# Redesigning a minibinder for an MBL fold metallo-hydrolase

The target was an MBL fold metallo-hydrolase from Actinomycetota.

Target sequence: MARRDRRHPENVAGDWFVDDRCIGCGGSVSLAPTLFGPASDGEHFVMTRQPATEGEILQAQLAAEVCPSRSIGTESGVTWRRHHPLEITPGTWRTGSNSPGTAGGNAFLVQRAEGNLLVDAPRFTPSLCAWMESLGGITTILLTHRDDVGDAERYADAFGSQVVIHAADAEAAPFAGRILRGVETCEVAVGVLAIPTPGHTEGHVMYLNDDGTLFTGDSLGWDPYRHDLGAEPSVCWYSWPAQVGSLQRLDGFNFARVVPTHGTMSPTLEPGDMRRRLQALVARLQRDLADE

Starting binder: DDDDDEEYDELMQHLLEMMIREMARNVKNPADRERVAELLERLRDGGDLTPEEEEFLGARFGPPFALFIRYVRLYQRFRAR

The two are predicted to dock like this:
């Protein structure tokens, strides 16, 4: 619960606030870029505008629900019917219950006749597990990389799921039964491609569903201020040049939306428009690397 | 309350340990890797680095090191309260 006695001094006046336990992960801005913004300390996010419309109140509530430090709340102590698990596109759900073990990373359930997928993993809770069971359980858990494993093992045990991870990151998931190798694209389920994208970690993998959804882990997202694709070198642990090269290789794939584990989901775009934006991003990042 | 503070401590400890592990993991020279881990652990634990040690980490890692420092400062502020 957000702490009134720790309210950040730079919140605008009003009922909604961010406390000083904010870790600057960007979850608030990712869901509500018109309500949250950076504090002058460069470390916290704060309320920059109080929500007024029903849509803005919804965005603030969603931000509070995904906050990994539970730093977003109200002076009034308002409560609401929880929105997560939230259907973000037909058949694809953001689970909520974000794990501290993943620094608040999102996880996604993809409903499929061939068996449901879970992309990365939320905190294990009985209620979320029951919700997944009500949809038919989880056939396959797709891990994007070593840092976002979370409670994947507990969900795998509950549903007998096959767990997929890349060999270079596999020590983080010794329970994984399917180990991807190299940089070659492979099919991990009917209509679902695993695309190795080393950079953020050596074993980073993106997953492309045949509905045009690209689950990008921590290697590609949407910048809600620029209204365009973005990628951040500050969270690139293995190799930034490799990450830029991996983004360049995405040019060989058609996708309509980018769904990151941390950060903002893109709007749904025509694949040609998405490709042009990706090409422009890669060109900019390659120039930045050359100018080092 | 106490449960909220304990959860925040676990989150911050996990994040700092993950960053140290990730930065050290990709250093090929074993002596440099050990030195990187020791310096980052010193910062996590509230210690200081010399300007040469800071330059060594900053030149090697760049933005990831700046991010690590930000999280160390966040955690130090939380614990001081």

Every structure and binding effect described here came from a prediction model, so each is a plausible estimate and none was measured.

## Round 1: E7->D/M23->K

In the binder's first helix, E7 formed salt bridges with target R70 and R123, and M23 rested against target W237. With both swapped, the modelled interface deteriorated sharply.

The shorter D7 held neither arginine. K23 stayed against W237 and paired with target D147, but binder E22 lost W237 and binder N26 lost both W237 and Y238. Placing a charge beside this aromatic patch may have cost more than the new salt bridge returned, though D7 could share the blame.

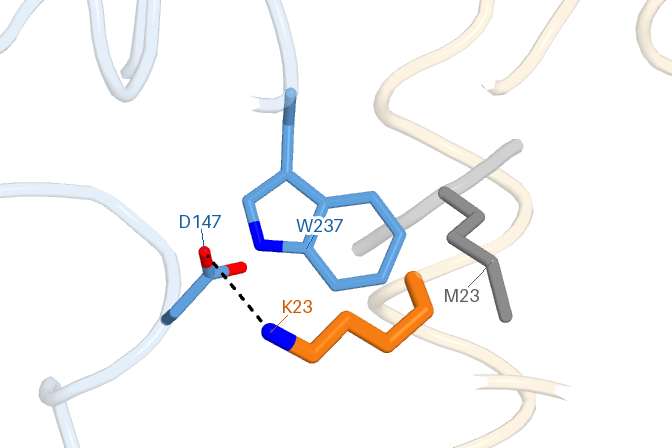
M23->K near target D147 and W237, with the old binder laid onto the new pose, the old side chain gray, the new one orange and target residues blue. In every panel, a dashed line is a polar contact in that particular model; some don't hold up in repeat predictions, and the text doesn't count them.

## Round 2: H14->L/E22->P

Binder H14 hydrogen-bonded to the backbone of target G101, while E22 lay against target R146, D147 and W237, forming a salt bridge with the arginine. The swaps were predicted to be severely damaging.

The model could no longer place the binder reliably. A leucine side chain cannot hydrogen-bond, and proline both removes the charge and tends to break a helix, so either could have been responsible.

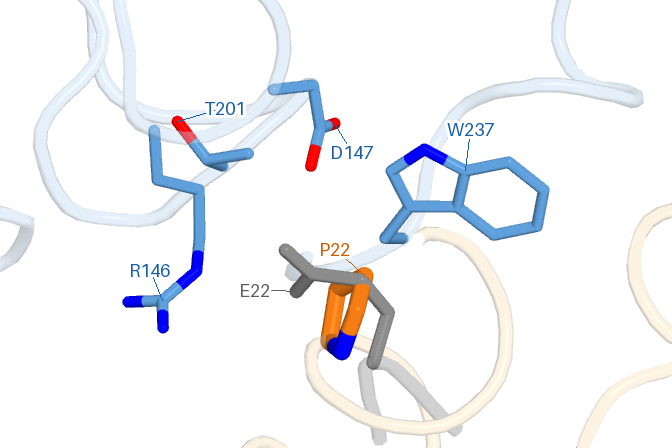
E22->P with target R146, D147, T201 and W237.

## Round 3: R25->E/R70->D

Binder R25 sat close to the like-charged target R146, but paired with target E171 and hydrogen-bonded to the A168 backbone. Binder R70, in the fourth helix, bonded to the backbone of target G24 and touched E43. Reversing both charges was expected to hurt.

E25 gained a salt bridge with R146 at the price of both former partners, and D70 only grazed E43. Relieving one repulsion apparently did not make up for the lost bonds.

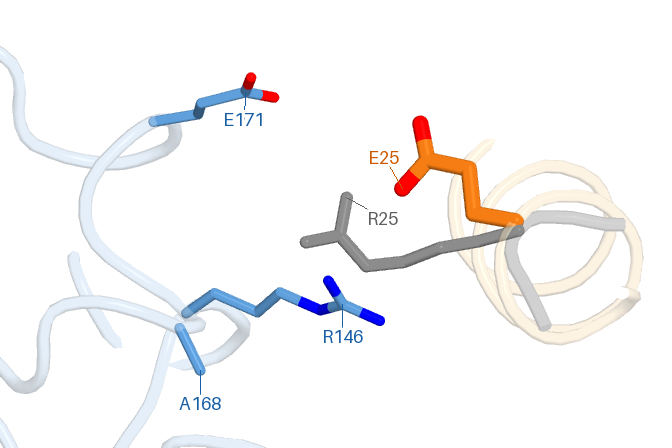
R25->E with target R146, A168 and E171.

## Round 4: D4->N/L74->K

Binder D4 formed a salt bridge with target R70, and L74 nestled against target I23, E43 and H44. The pair was predicted to be tolerated, with no real gain, so the parent stayed.

N4 leaned on target R21 instead. K74 left I23 but hydrogen-bonded to H44 and the C22 backbone. The new polar contacts may have roughly repaid what was lost.

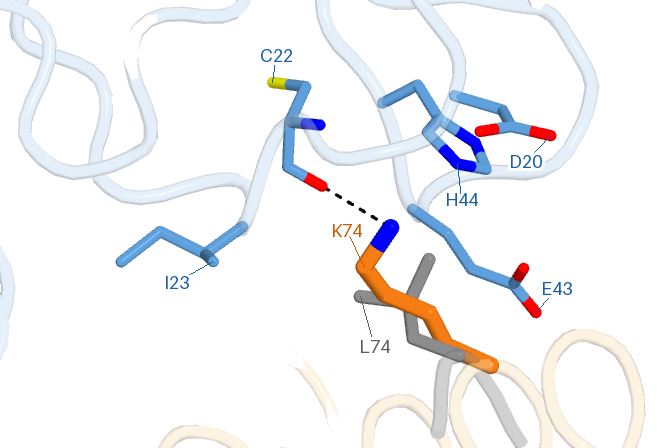
L74->K with target D20, C22, I23, E43 and H44.

## Round 5: H14->N/E22->Y/L74->F

These swaps replaced the binder's histidine at target G101, its glutamate at R146 and its leucine at I23. By the model, the variant was far less likely to bind.

No dependable binding arrangement emerged. As in round 2, positions 14 and 22 had changed together, suggesting that at least one mattered, although the bulkier F74 might also have contributed.

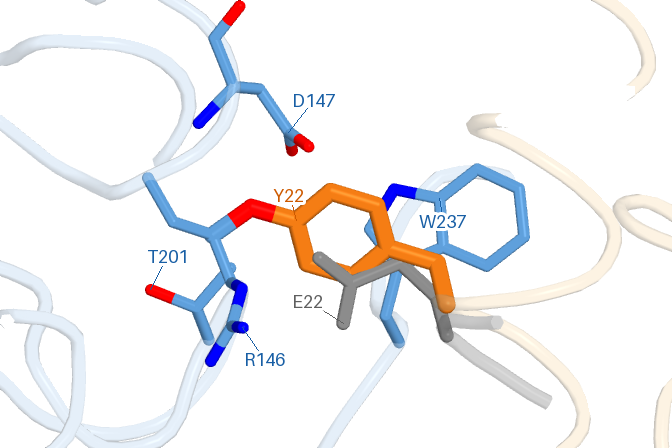
E22->Y with target R146, D147, T201 and W237.

## Round 6: R25->E/P64->Y

The reversal at binder R25, the partner of target E171, was combined with a swap at P64, which fitted against target S234 and W237. The modelled interface deteriorated drastically.

This time the binder's position was uncertain, whereas E25 had still allowed a defined complex in round 3. That cast suspicion on Y64, whose large ring may not fit where the compact proline sat.

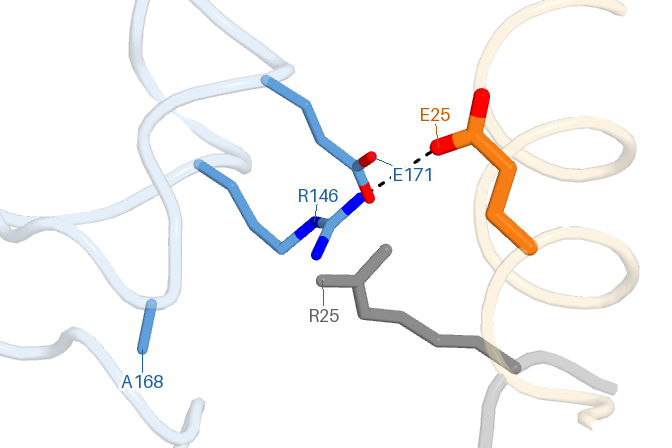
R25->E shown against target R146, A168 and E171.

## Round 7: L11->M/Y71->H

Binder L11 touched target I23, S69 and P100, and Y71 hydrogen-bonded to the I23 backbone. The modelled interface improved, and this variant became the parent.

M11 still met I23 and P100, and H71 preserved the hydrogen bond, while binder R70 lost its bond to target G24. The contacts did not explain the gain. A flexible methionine or a smaller ring may simply have fitted more comfortably.

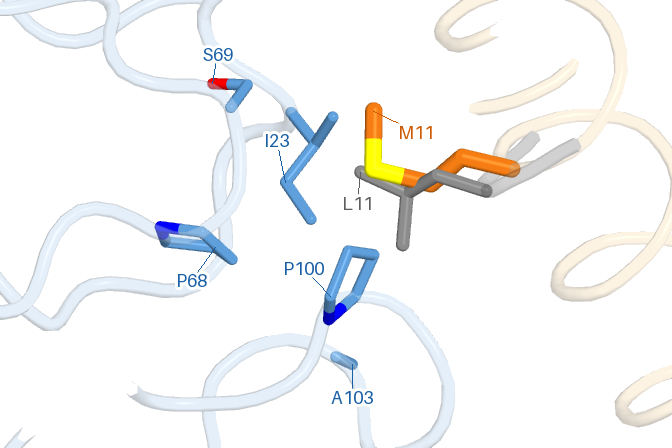
L11->M with target I23, P68, S69, P100 and A103.

## Round 8: Y8->H/N26->V

Binder Y8 lay against target R21 and I23. N26, in the loop after the first helix, bonded to the backbone of target W237 and touched Y238. Predicted binding was essentially unchanged, and neither swap was kept.

H8 gave up I23 but added a hydrogen bond to the R21 backbone, while V26 retained only Y238. The asparagine's hydrogen bond therefore seemed dispensable.

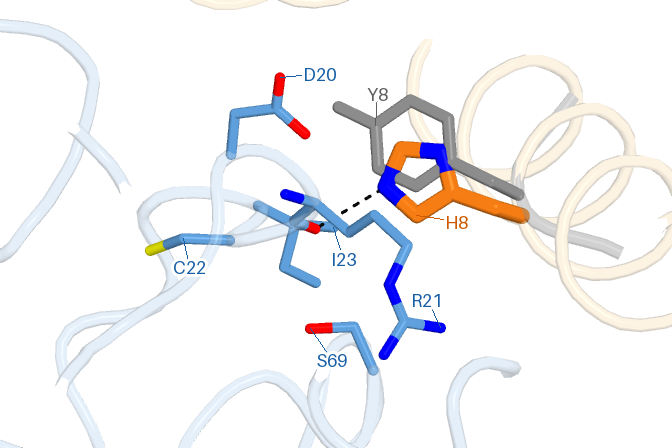
Y8->H with target D20, R21, C22, I23 and S69.

## Round 9: L74->Y/F78->L

In the fourth helix, binder L74 contacted target I23, E43 and H44, while F78 only brushed target R6 and R21. This combination was predicted to be damaging.

Y74 hydrogen-bonded to H44 but left I23, and L78 found no lasting partner. Further away, binder D5 and E7 lost their salt bridges, although D4 gained one. Since K74 had left I23 without net harm, the ring's bulk or the loss of F78 seemed a likelier cause.

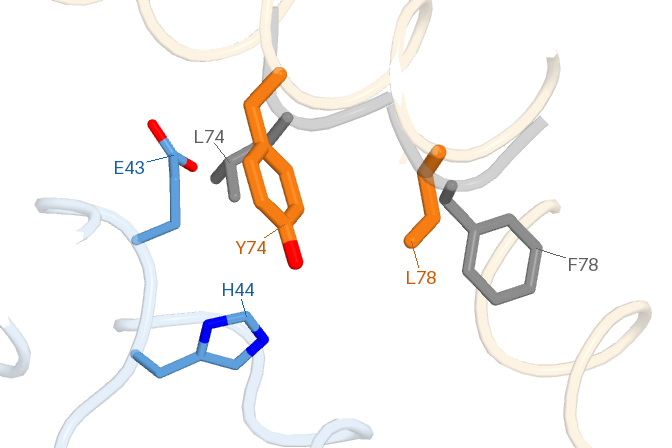
L74->Y/F78->L near target E43 and H44, with the old binder laid onto the new pose.

## Round 10: E7->M/L67->K

Binder E7 bridged target R70 and R123, and L67 made glancing contact with target S234, V235 and W237. The model rated the variant less likely to bind.

M7 made no persistent contact, and K67 rested on V235. Two salt bridges had gone without replacement, and a charge now adjoined a hydrophobic side chain; either could have accounted for the decline.

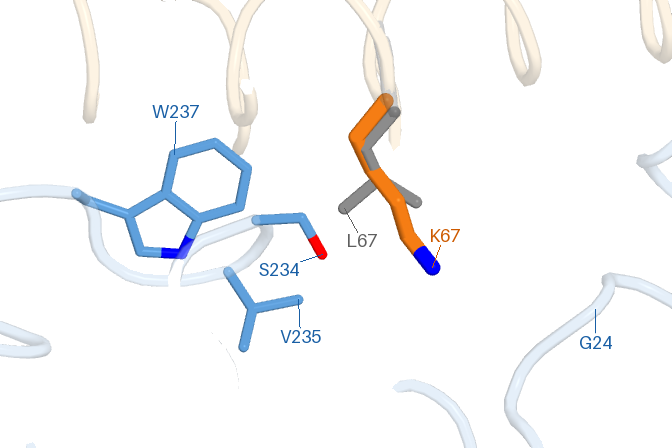
L67->K with target G24, S234, V235 and W237.

## Round 11: D1->E/R73->M

At the binder's N-terminus, D1 paired with target R3; in the fourth helix, R73 touched target E43. These swaps were expected to hurt.

E1 maintained the salt bridge, but M73 fell out of regular contact. Removing a positive charge beside the acidic E43 was the more plausible cause, though it was not tested alone.

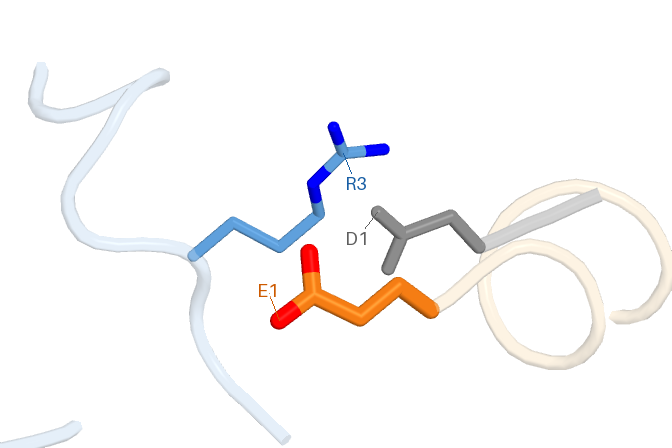
D1->E with target R3.

## Round 12: E22->D/N26->Y

Binder E22 paired with target R146 beside D147 and W237, and N26 contacted target W237 and Y238. Changing both was predicted to be advantageous, and the swaps were carried forward.

D22 kept the salt bridge and added a hydrogen bond to W237, though it remained near the like-charged D147. Y26 spread across E202, W237 and Y238 and bonded to the E202 backbone. The shorter acid and the broader ring both appeared to suit this aromatic patch, and the credit could not be divided.

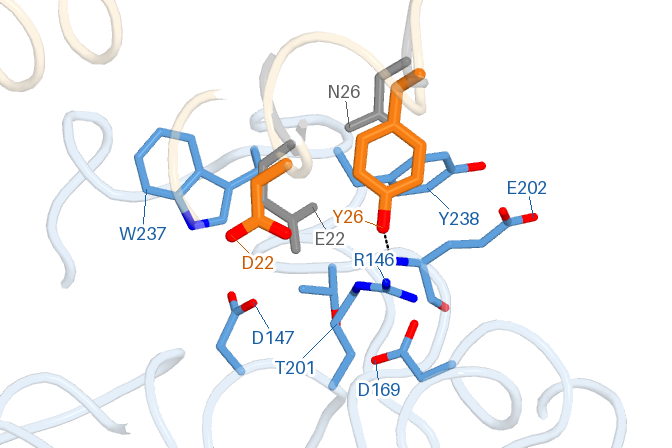
E22->D/N26->Y with target R146, D147, D169, T201, E202, W237 and Y238.

## Round 13: L15->I/L67->F/L74->I

Binder L15 scarcely reached target A103, L67 skimmed target S234, V235 and W237, and L74 sat against target I23, E43 and H44. The modelled interface improved, making this the new parent.

I15 settled onto A103 and F67 onto V235, while I74 kept I23 and E43. Binder Y8 also gained target S69, and M11 gained P68. Together, these changes of shape probably tightened the fit while preserving hydrophobic character.

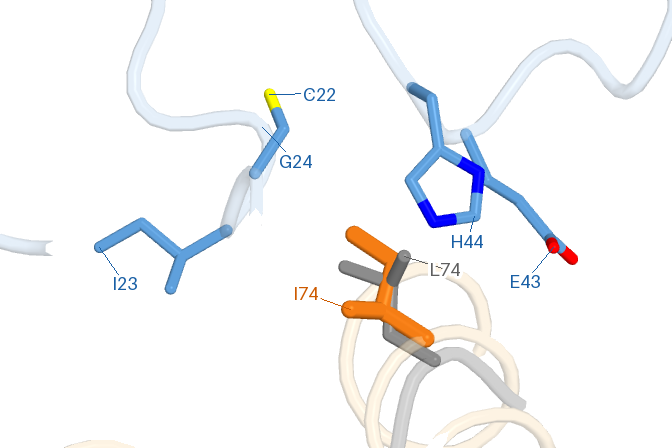
L74->I with target C22, I23, G24, E43 and H44.

## Round 14: E7->F/P63->K

Binder E7 still held target R70 and R123, and P63 touched target S234. The model judged the swaps tolerable but no better, so the parent was retained.

F7 lay against target R70 and P100, and K63 reached P233 as well as S234. Unlike D7 and M7, the phenylalanine found new contacts, which may have offset the missing salt bridges.

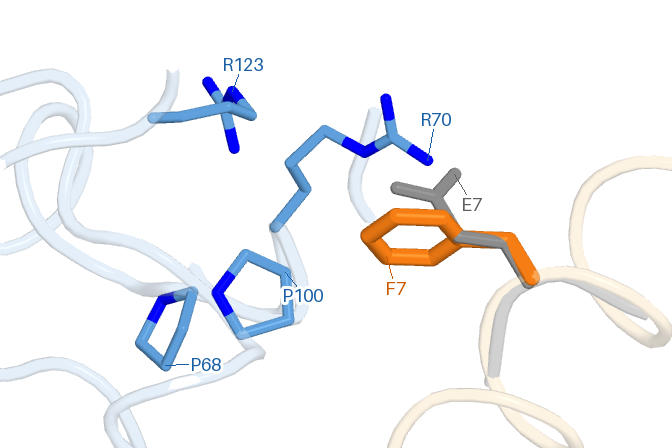
E7->F with target P68, R70, P100 and R123.

## Round 15: Y8->N/P63->M/R77->L

Binder Y8 covered target R21, I23 and S69, P63 met target S234, and R77 paired with target E43. The three swaps were expected to hurt badly.

The model found no convincing placement for the binder. Position 63 had already accepted a long side chain, which pointed tentatively to the loss of the ring at 8 or the change at 77.

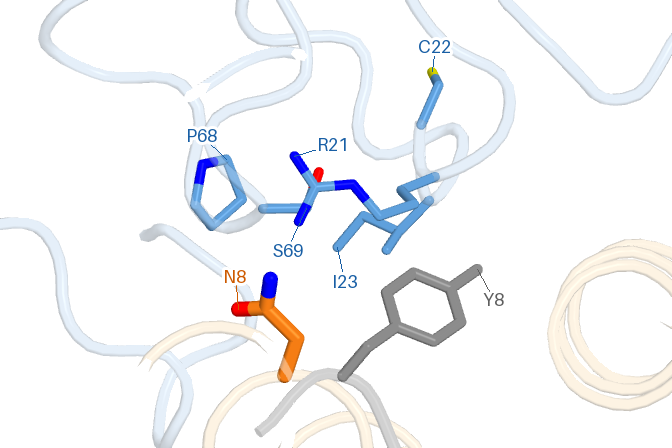
Y8->N near target R21, C22, I23, P68 and S69, with the variant laid onto the earlier design's pose.

## Round 16: D1->G/R77->A

Binder D1 by now made only slight contact with target R3, while R77 formed its salt bridge with target E43. The modelled interface fared about the same, and the parent stood.

A77 no longer engaged the target, and binder D4 and D5 lost salt bridges too. These peripheral charge pairs apparently contributed little, making Y8->N a stronger suspect for round 15.

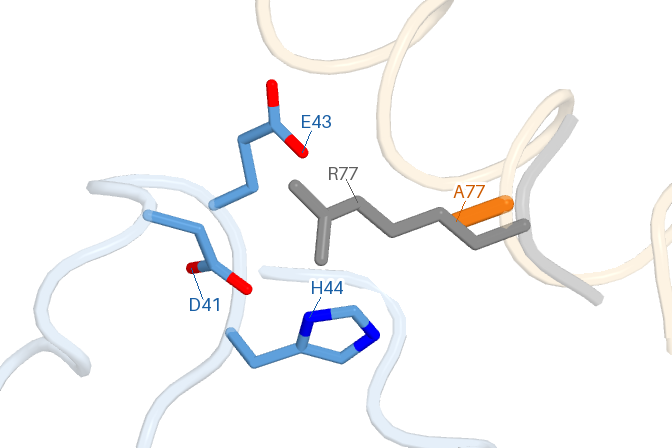
R77->A with target D41, E43 and H44.

## Round 17: E7->T/Y8->M

Binder E7 paired with target R70 and R123, and its neighbour Y8 contacted target R21, I23 and S69. The variant was less likely to bind, by the model, and was set aside.

T7 had no stable partner and M8 kept only S69. Binder M11 and H71 both lost target I23, despite new contacts from binder R77 to target D20 and H44. A ring at position 8 may help seat both helices around I23, although T7 could also have contributed.

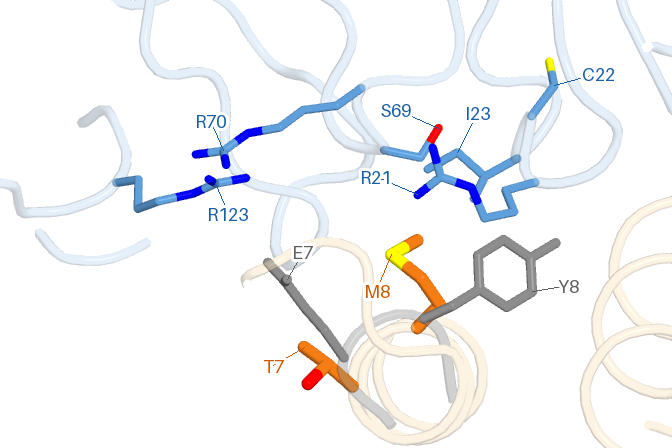
E7->T/Y8->M with target R21, C22, I23, S69, R70 and R123.

## The best design

The best design came from round 13 and carried L11->M/L15->I/E22->D/N26->Y/L67->F/Y71->H/L74->I. Its interface was modelled with confidence, and it was predicted to be far more likely to bind than the starting binder.

Final binder: DDDDDEEYDEMMQHILEMMIRDMARYVKNPADRERVAELLERLRDGGDLTPEEEEFLGARFGPPFAFFIRHVRIYQRFRAR

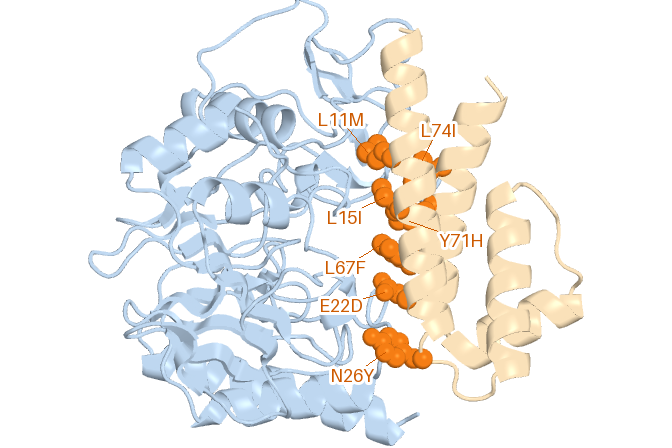
The final complex, with the target pale blue, the binder pale orange and side chains that differ from the start as orange spheres.

## What this target wants from a binder

The predictions favored close packing on two target patches, with the caution that every swap was tested in combination. Around target I23, they favored a ring at binder position 8, methionine at 11, a hydrogen-bonding histidine at 71 and an aliphatic residue such as isoleucine at 74. Around target V235, W237 and Y238, they favored methionines at 19 and 23, tyrosine at 26, a compact proline at 64 and phenylalanine at 67.

Among polar contacts, the favored designs kept binder H14 at target G101, an acid at 22 facing target R146, R25 paired with target E171, and R73 beside target E43. Position 7 did well with glutamate for target R70 and R123, or with a phenylalanine that packed there instead. Positions 1, 63 and 77 appeared more forgiving.

The predictions argued against lysine at binder positions 23 and 67, proline or tyrosine at 22, bulky rings at 64 and 74, acids at 25 and 70, and losing the ring at 8. A new salt bridge or hydrogen bond did not by itself improve predicted binding, especially when neighbouring contacts were lost.